Reading a Nanobody Interface One Mutation at a Time

The target is the ABM domain-containing protein from Paenibacillus, possibly shown here as a single domain of the full protein.

Target sequence: MKLCMEVVSYRLKQEVSTETFMGHVNQLQKALNEVTGFVKREVFFNTEKGVWVEIVEWESPEAAKQGEAKIMQETFMVEAMALIDESTIQMHMVKQVV

Starting nanobody, numbered straight through from its first residue: QVQLQESGGGLVQAGESLRLSCAASGGSISGYGMGWFRQAPGKEREFVASIARVGGSTYAMDFVKGRFTISRDNSKNTLYLQMNSLKPEDTAVYYCAALNHLGWLEEDDLYDYWGQGTQVTVSS

The two are predicted to dock like this:
Amino acid sequence: MKLCMEVVSYRLKQEVSTETFMGHVNQLQKALNEVTGFVKREVFFNTEKGVWVEIVEWESPEAAKQGEAKIMQETFMVEAMALIDESTIQMHMVKQVV
Amino acid sequence: QVQLQESGGGLVQAGESLRLSCAASGGSISGYGMGWFRQAPGKEREFVASIARVGGSTYAMDFVKGRFTISRDNSKNTLYLQMNSLKPEDTAVYYCAALNHLGWLEEDDLYDYWGQGTQVTVSS
């Protein structure tokens, strides 16, 4: 049972290509693989609507908080966030119910 | 180090509205996820509502859903809680809190900065 999941959706700024952004997606994956308490990340893209969806599983809310604090110190993360249209970001903390 | 101060509490009758404010100083609320908690006498502090640091996504517990609305104004460095259709069971000290995290969390012990609280009393 998955008790600590972050579901994030967003769109990129108009000028940003999927190809360019995939480099940042992969950089984040490599960094997360080294973070204590990280379990799993899945990244999805809807080509028709231009919407990205990420599902990130953590061992606990504490792990999610500590892991994010670690990642947000990285230069590549500042660069990745600059490519996202911030007004489109939606985040939900969820638990598995079935 | 951000410092938080709530205001707008008071005595109201059931069915009325109040708007709580949480003014920040010493730092910008734009750098935090923000939440409202409440604590009734003799009860544990409980999560009420939150707004994510990025994107403005909001969450509210079922016991206030549809009645309470959280919002923030980064230009005024202030968090708000609009409380409509108040009930006697909403009587509590209300606290705002800041979380160094992109999203929101329900666990009060994970929040980094807290206000002193403002009393809301709802009479029947």

Every structure and every verdict on binding below is computed, resting on the score of a modelled interface; nothing here has been measured.

The first mutant carries L105F. Position 105 is in CDR3 of the binder, where the leucine packs against M93 of the target. Predicted affinity is higher with the mutation, so L105F is carried forward and the mutant becomes the parent sequence. In the model, F105 keeps the contact with M93 and adds P61, A64 and K65. The likely reason is size: a phenylalanine ring offers more nonpolar surface than a leucine side chain, and here it reaches more of the target.

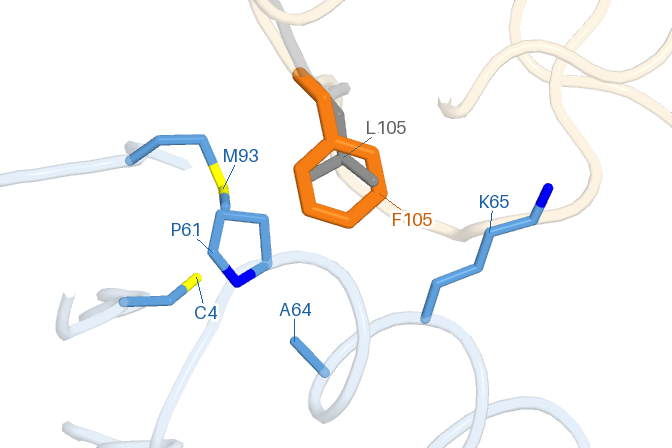
L105F in close-up, with the old side chain in gray, the new one in orange and the target's C4, P61, A64, K65 and M93 in blue. Dashes in these pictures mark polar contacts in a single prediction; the discussion ignores those that don't recur across predictions.

The next mutant tests G55I in CDR2. Glycine has no side chain, and G55 makes only slight contact with E86 and S87 of the target. The mutant ranks far lower than the parent sequence, and the glycine stays. The model finds no reliable placement for I55, so there are no new contacts to interpret. One plausible reading is that a bulky branched side chain does not fit where the parent sequence has almost nothing.

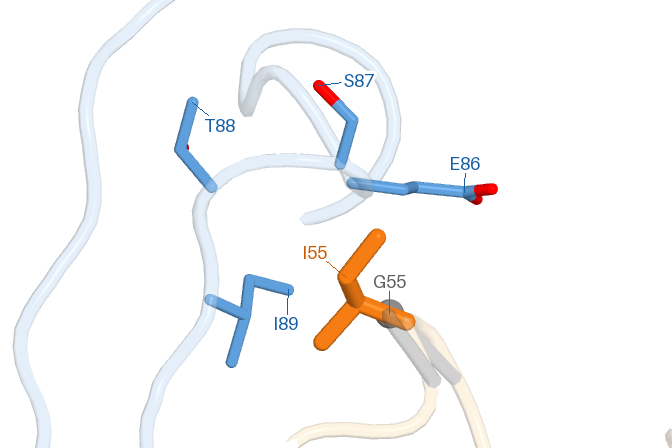
G55I beside the target's E86, S87, T88 and I89.

In the L99F mutant, the change is at the start of the binder's long CDR3. L99 packs on K65 of the target, a nonpolar side chain lying against a long, charged one whose carbon chain is itself greasy. The predicted effect of the mutation is strongly negative, and the parent sequence is unchanged. No dependable pose emerges for F99, so the contacts cannot explain the drop. The larger ring may simply be too big for the space the leucine fills.

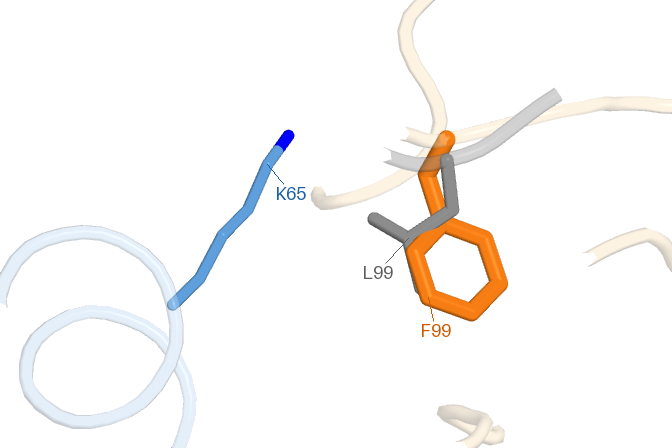
L99F and the target residue K65.

Position 55 comes up a second time with G55H, which puts a polar, aromatic ring where the parent sequence has a bare glycine grazing E86 and S87. Predicted affinity is lower, plainly though not drastically, and G55 is retained. As with isoleucine, the model gives no trustworthy position for the new side chain. Histidine and isoleucine differ in chemistry but both add bulk, so bulk is the simpler suspect.

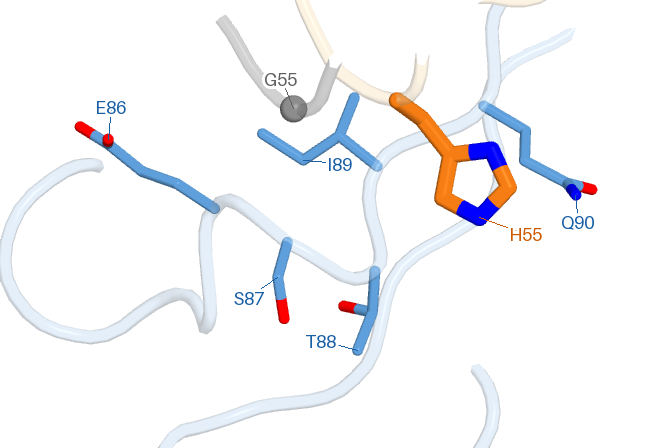
G55H with the target's E86, S87, T88, I89 and Q90.

The G103I mutant also replaces a glycine, this time in the middle of CDR3. G103 makes only faint contact with the target's M91 and M93. Since both are nonpolar, an isoleucine looks chemically compatible with them on paper. The mutant scores below the parent sequence, by a clear margin, and is not carried forward. I103 has no settled pose in the model. Matching polarity is evidently not enough here, and the added size is a possible cause.

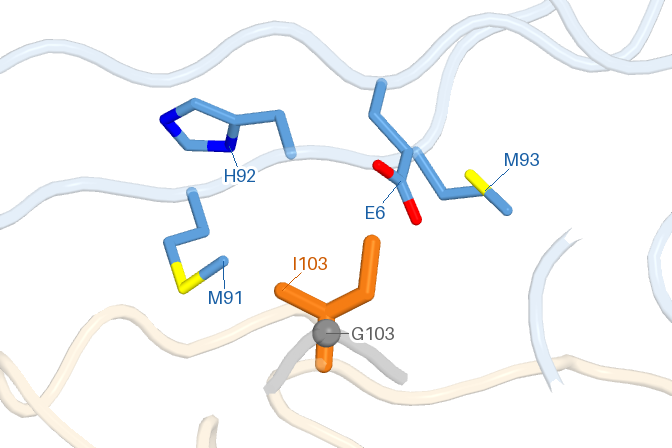
G103I near the target's E6, M91, H92 and M93.

The mutation H101F is also in CDR3. In the parent sequence, H101 hydrogen-bonds to two acidic target residues, E6 and E68, and packs on A64, K65 and E68. The swap gives up those hydrogen bonds, because phenylalanine has no polar group in its side chain. The mutant ranks far higher, and H101F joins L105F in the parent sequence. F101 still packs on A64, K65 and E68 and now also on M93, while F105 loses its own contacts with A64 and M93. The gain probably reflects a nonpolar ring suiting this mostly greasy surface better than a polar one, even at the cost of hydrogen bonds.

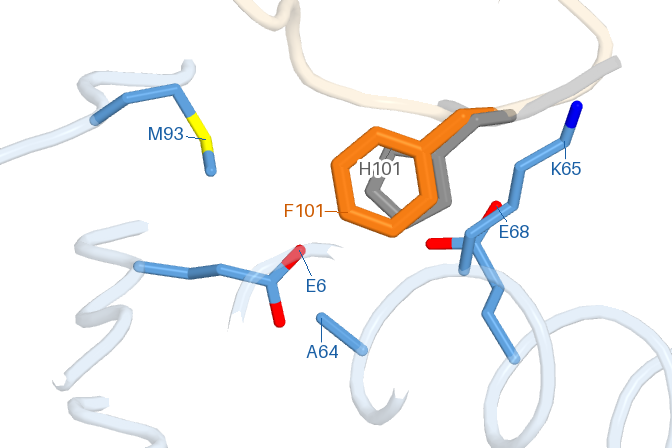
H101F among the target's E6, A64, K65, E68 and M93.

Back in CDR2, the mutant S57T makes a conservative change: threonine keeps the hydroxyl group of serine and adds one methyl. In the current parent sequence, S57 only brushes I89, Q90 and M91 of the target. Predicted affinity is about the same, so the serine is kept. The side chain of T57 does form a hydrogen bond to the backbone of M91, yet this brings no visible benefit, and the contacts do not say why. A new hydrogen bond in a model is not automatically a better score.

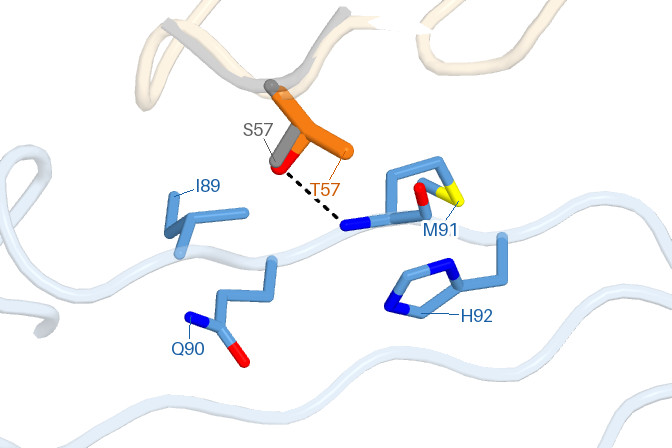
S57T alongside the target's I89, Q90, M91 and H92.

F105W returns to the position of the first mutation. F105 now packs on P61 and K65 of the target, and tryptophan would keep the aromatic character while enlarging the ring system. The mutant falls far below the parent sequence, and F105 remains. W105 still packs on P61 and picks up C4 and M93, but its contact with K65 is gone; elsewhere, S57 gains a hydrogen bond to the backbone of M91. More contacts accompany a much worse prediction. The added size is the likely problem, since aromaticity is preserved.

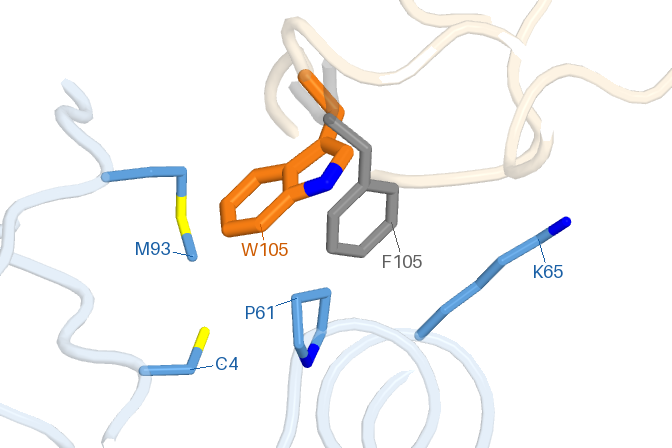
F105W with the target's C4, P61, K65 and M93.

The mutation L102G strips a side chain from CDR3. L102 packs on E68 and M72 of the target, and its backbone hydrogen-bonds to E68. The predicted effect is positive, and L102G is carried forward with H101F and L105F. G102 loses the packing but keeps the hydrogen bond, which belongs to the backbone. Other parts of the binder shift: R53 forms a salt bridge with E68, S57 hydrogen-bonds to the backbone of M91 and packs on it, and the binder's D109 no longer sits close to the like-charged E62. The gain may come from these changes in charge pairing, which would outweigh the lost leucine contacts.

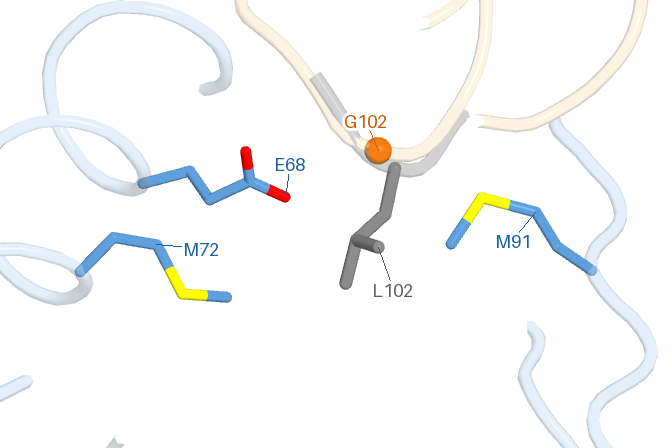
L102G near the target's E68, M72 and M91.

The L110A mutant shortens a side chain near the end of CDR3. L110 packs on P61 and E62 of the target, and its backbone hydrogen-bonds to K65. Predicted affinity is far lower, and the leucine stays. A110 retains the backbone hydrogen bond but loses both packing contacts. New contacts appear, with F105 on M93 and a salt bridge from E107 to the target's K95, while S57 stops packing on M91. The likeliest reason is that alanine is too small to replace the nonpolar surface of leucine.

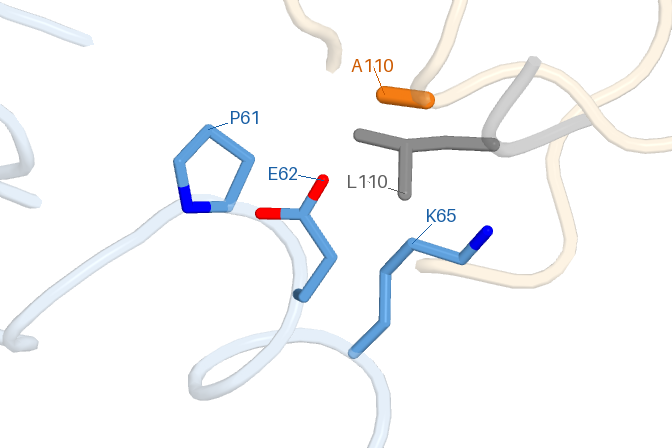
L110A with the target's P61, E62 and K65.

G55P is another mutation at the CDR2 glycine, which now lies only lightly against E86 and I89. Proline is compact, but its ring restricts the backbone in a way glycine never does. The mutant ranks far below the parent sequence, so G55 is kept. P55 has no lasting contact with the target. Nearby, V54 loses its packing on E86, and in CDR3, F101 loses E6 while F105 gains C4. A stiffer loop could account for this, although the added side chain may matter too.

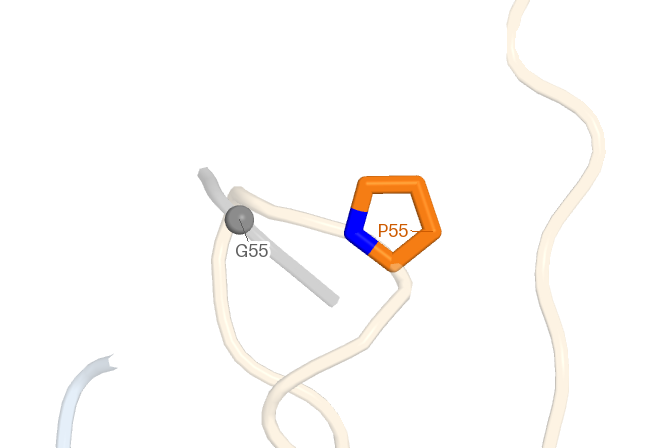
G55P, with the old binder laid onto the new pose; no target residue is close enough to be drawn.

With F105V, the ring at position 105 gives way to a small, branched, nonpolar side chain. F105 packs on P61 and K65 in the parent sequence. The predicted effect is strongly negative, and the phenylalanine holds its place. V105 still packs on P61 but no longer on K65, and a new contact between E107 and P61 does not make up the difference. Valine is greasy enough, so its smaller size is the probable weakness.

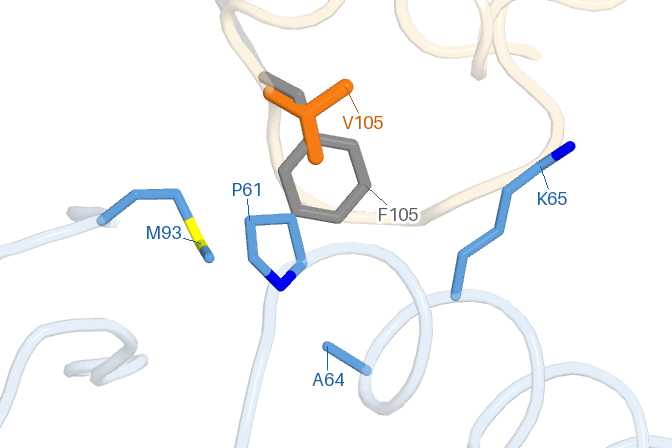
F105V beside the target's P61, A64, K65 and M93.

The mutation S57R puts a long, positively charged side chain in CDR2. By now S57 packs on M91 of the target and hydrogen-bonds to its backbone. The mutant scores far below the parent sequence and is set aside. R57 packs on Q90 instead, and the hydrogen bond disappears. V54 loses I89, F101 loses E6 and W104 loses M91, though F101 gains M91 and F105 gains M93. A side chain this large probably cannot take the place of a small serine without disturbing its neighbors.

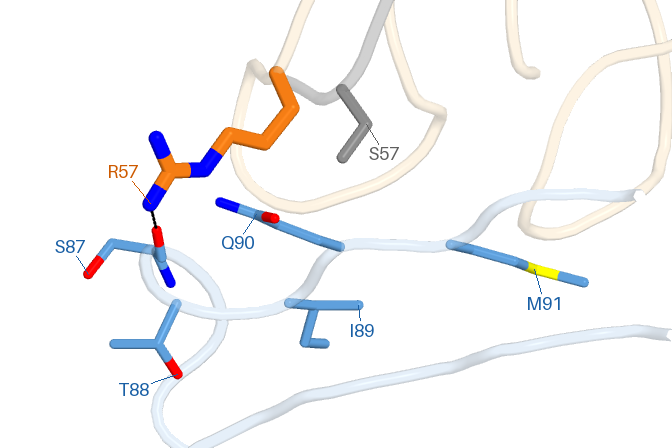
S57R and the target's S87, T88, I89, Q90 and M91.

F101L asks whether a nonpolar side chain without a ring can do the work of F101, which packs on E6, A64, K65, E68 and M93 of the target. Predicted affinity drops sharply, and F101 is retained. The model has no confident position for L101, so no contacts can be compared. Since leucine is also nonpolar, the missing aromatic ring is a reasonable suspect.

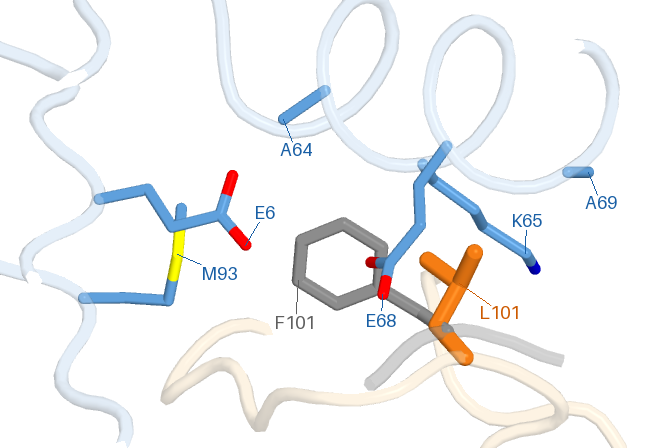
F101L with the target's E6, A64, K65, E68, A69 and M93.

The mutant L110D keeps a side chain of moderate size at position 110 but gives it a negative charge. L110 packs on P61 and E62 and hydrogen-bonds to K65 through its backbone. This mutant ranks far lower, and the parent sequence stands. D110 keeps the backbone hydrogen bond and the contact with P61, but not the one with E62. Aspartate and glutamate are both negatively charged, so repulsion is a likely contributor, along with the loss of a greasy side chain.

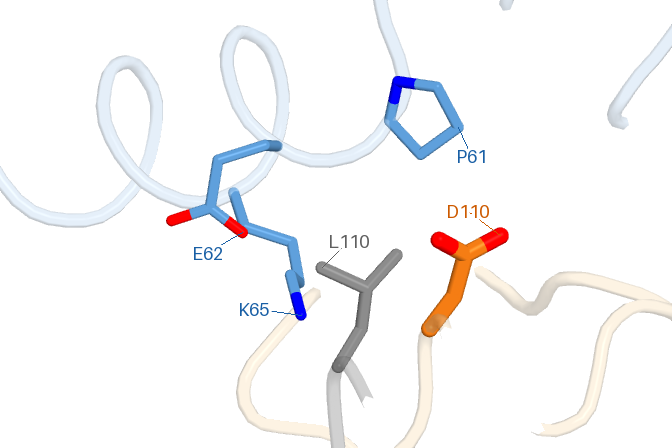
L110D near the target's P61, E62 and K65.

F101H restores the histidine of the starting design, now with F105 and G102 in place. It replaces a ring that packs on E6, A64, K65, E68 and M93. The predicted effect is strongly negative, and F101 stays. H101 hydrogen-bonds to E6 and packs on E68 and M93, but loses A64 and K65. F105 gains A64 and M93, and E107 gains P61, without rescuing the prediction. The result mirrors H101F: a polar ring seems less suited to this surface than a nonpolar one.

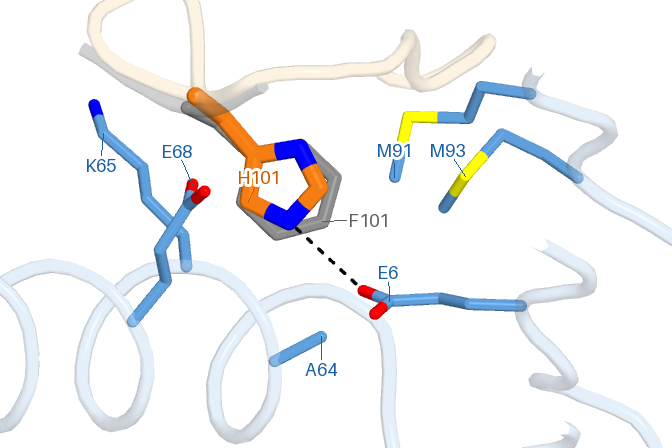
F101H among the target's E6, A64, K65, E68, M91 and M93.

The mutation L99K places a positive charge at position 99, where the leucine packs on the target's K65. The mutant scores far below the parent sequence, and L99 is kept. No dependable pose is found for K99. Two lysines carry the same charge, so repulsion from K65 is the natural inference, but the model offers no contacts to confirm it.

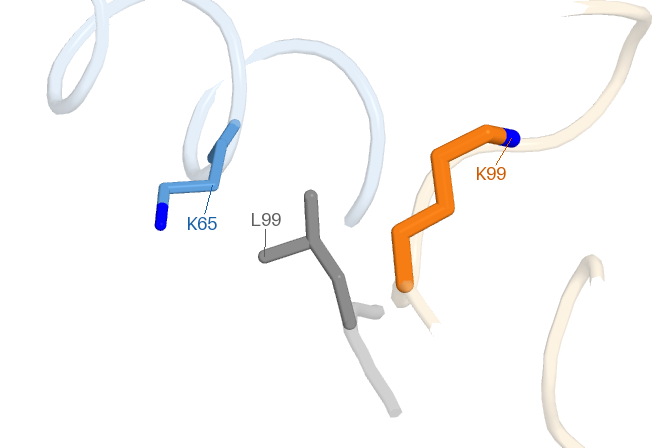
L99K and the target residue K65.

The best design overall is therefore the starting nanobody with L105F, H101F and L102G, and its predicted affinity is far higher than that of the start.

Final nanobody sequence: QVQLQESGGGLVQAGESLRLSCAASGGSISGYGMGWFRQAPGKEREFVASIARVGGSTYAMDFVKGRFTISRDNSKNTLYLQMNSLKPEDTAVYYCAALNFGGWFEEDDLYDYWGQGTQVTVSS

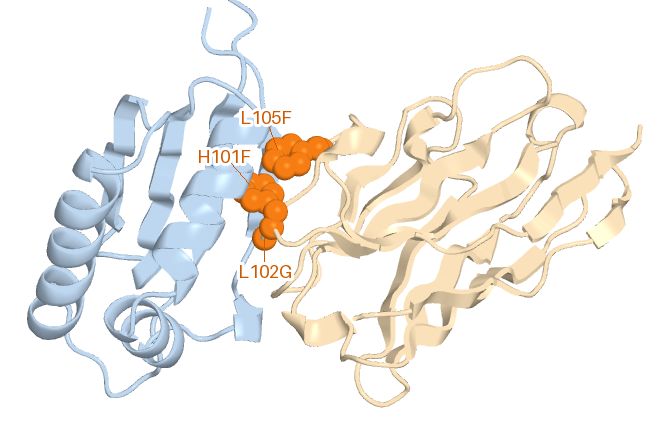
The whole final complex, with the target in pale blue, the binder in pale orange and the side chains that differ from the start as orange spheres.

What does this target want from a binder? The predictions favor a CDR3 that lays nonpolar side chains along the surface formed by P61, A64, K65 and M93. Position 101 carries much of this, and it favors phenylalanine: histidine has the ring but is polar, leucine is nonpolar but has no ring, and both score far lower. Position 105 also favors phenylalanine, with leucine scoring lower in the original background and both the larger tryptophan and the smaller valine far lower in later ones. Positions 99 and 110 favor leucine. At 99, neither a bigger ring nor a positive charge facing K65 is tolerated; at 110, neither a shorter side chain nor a negative charge near E62 is.

Elsewhere, small is better. Position 55 favors glycine over all three replacements tried, and position 103 favors glycine over isoleucine, the only alternative tested. Position 57 accepts serine or threonine about equally, though threonine is tested only before L102G, and rejects arginine. At 102, glycine is predicted to beat leucine, but several contacts change at once, so the cause remains uncertain.

The final model also shows salt bridges from R53 to E68 and from D112 to K65, along with packing by V54 on E86 and I89 and by W104 on M91, H92 and M93. None of these four binder positions is mutated here, so their importance is suggested by the contacts alone. The predictions favor keeping them, matching opposite charges to E68 and K65, and avoiding like charges near K65 and E62. They also advise against judging a mutation by its number of contacts: F105W gains some and still ranks far lower, while L102G gives up its own packing and ranks higher.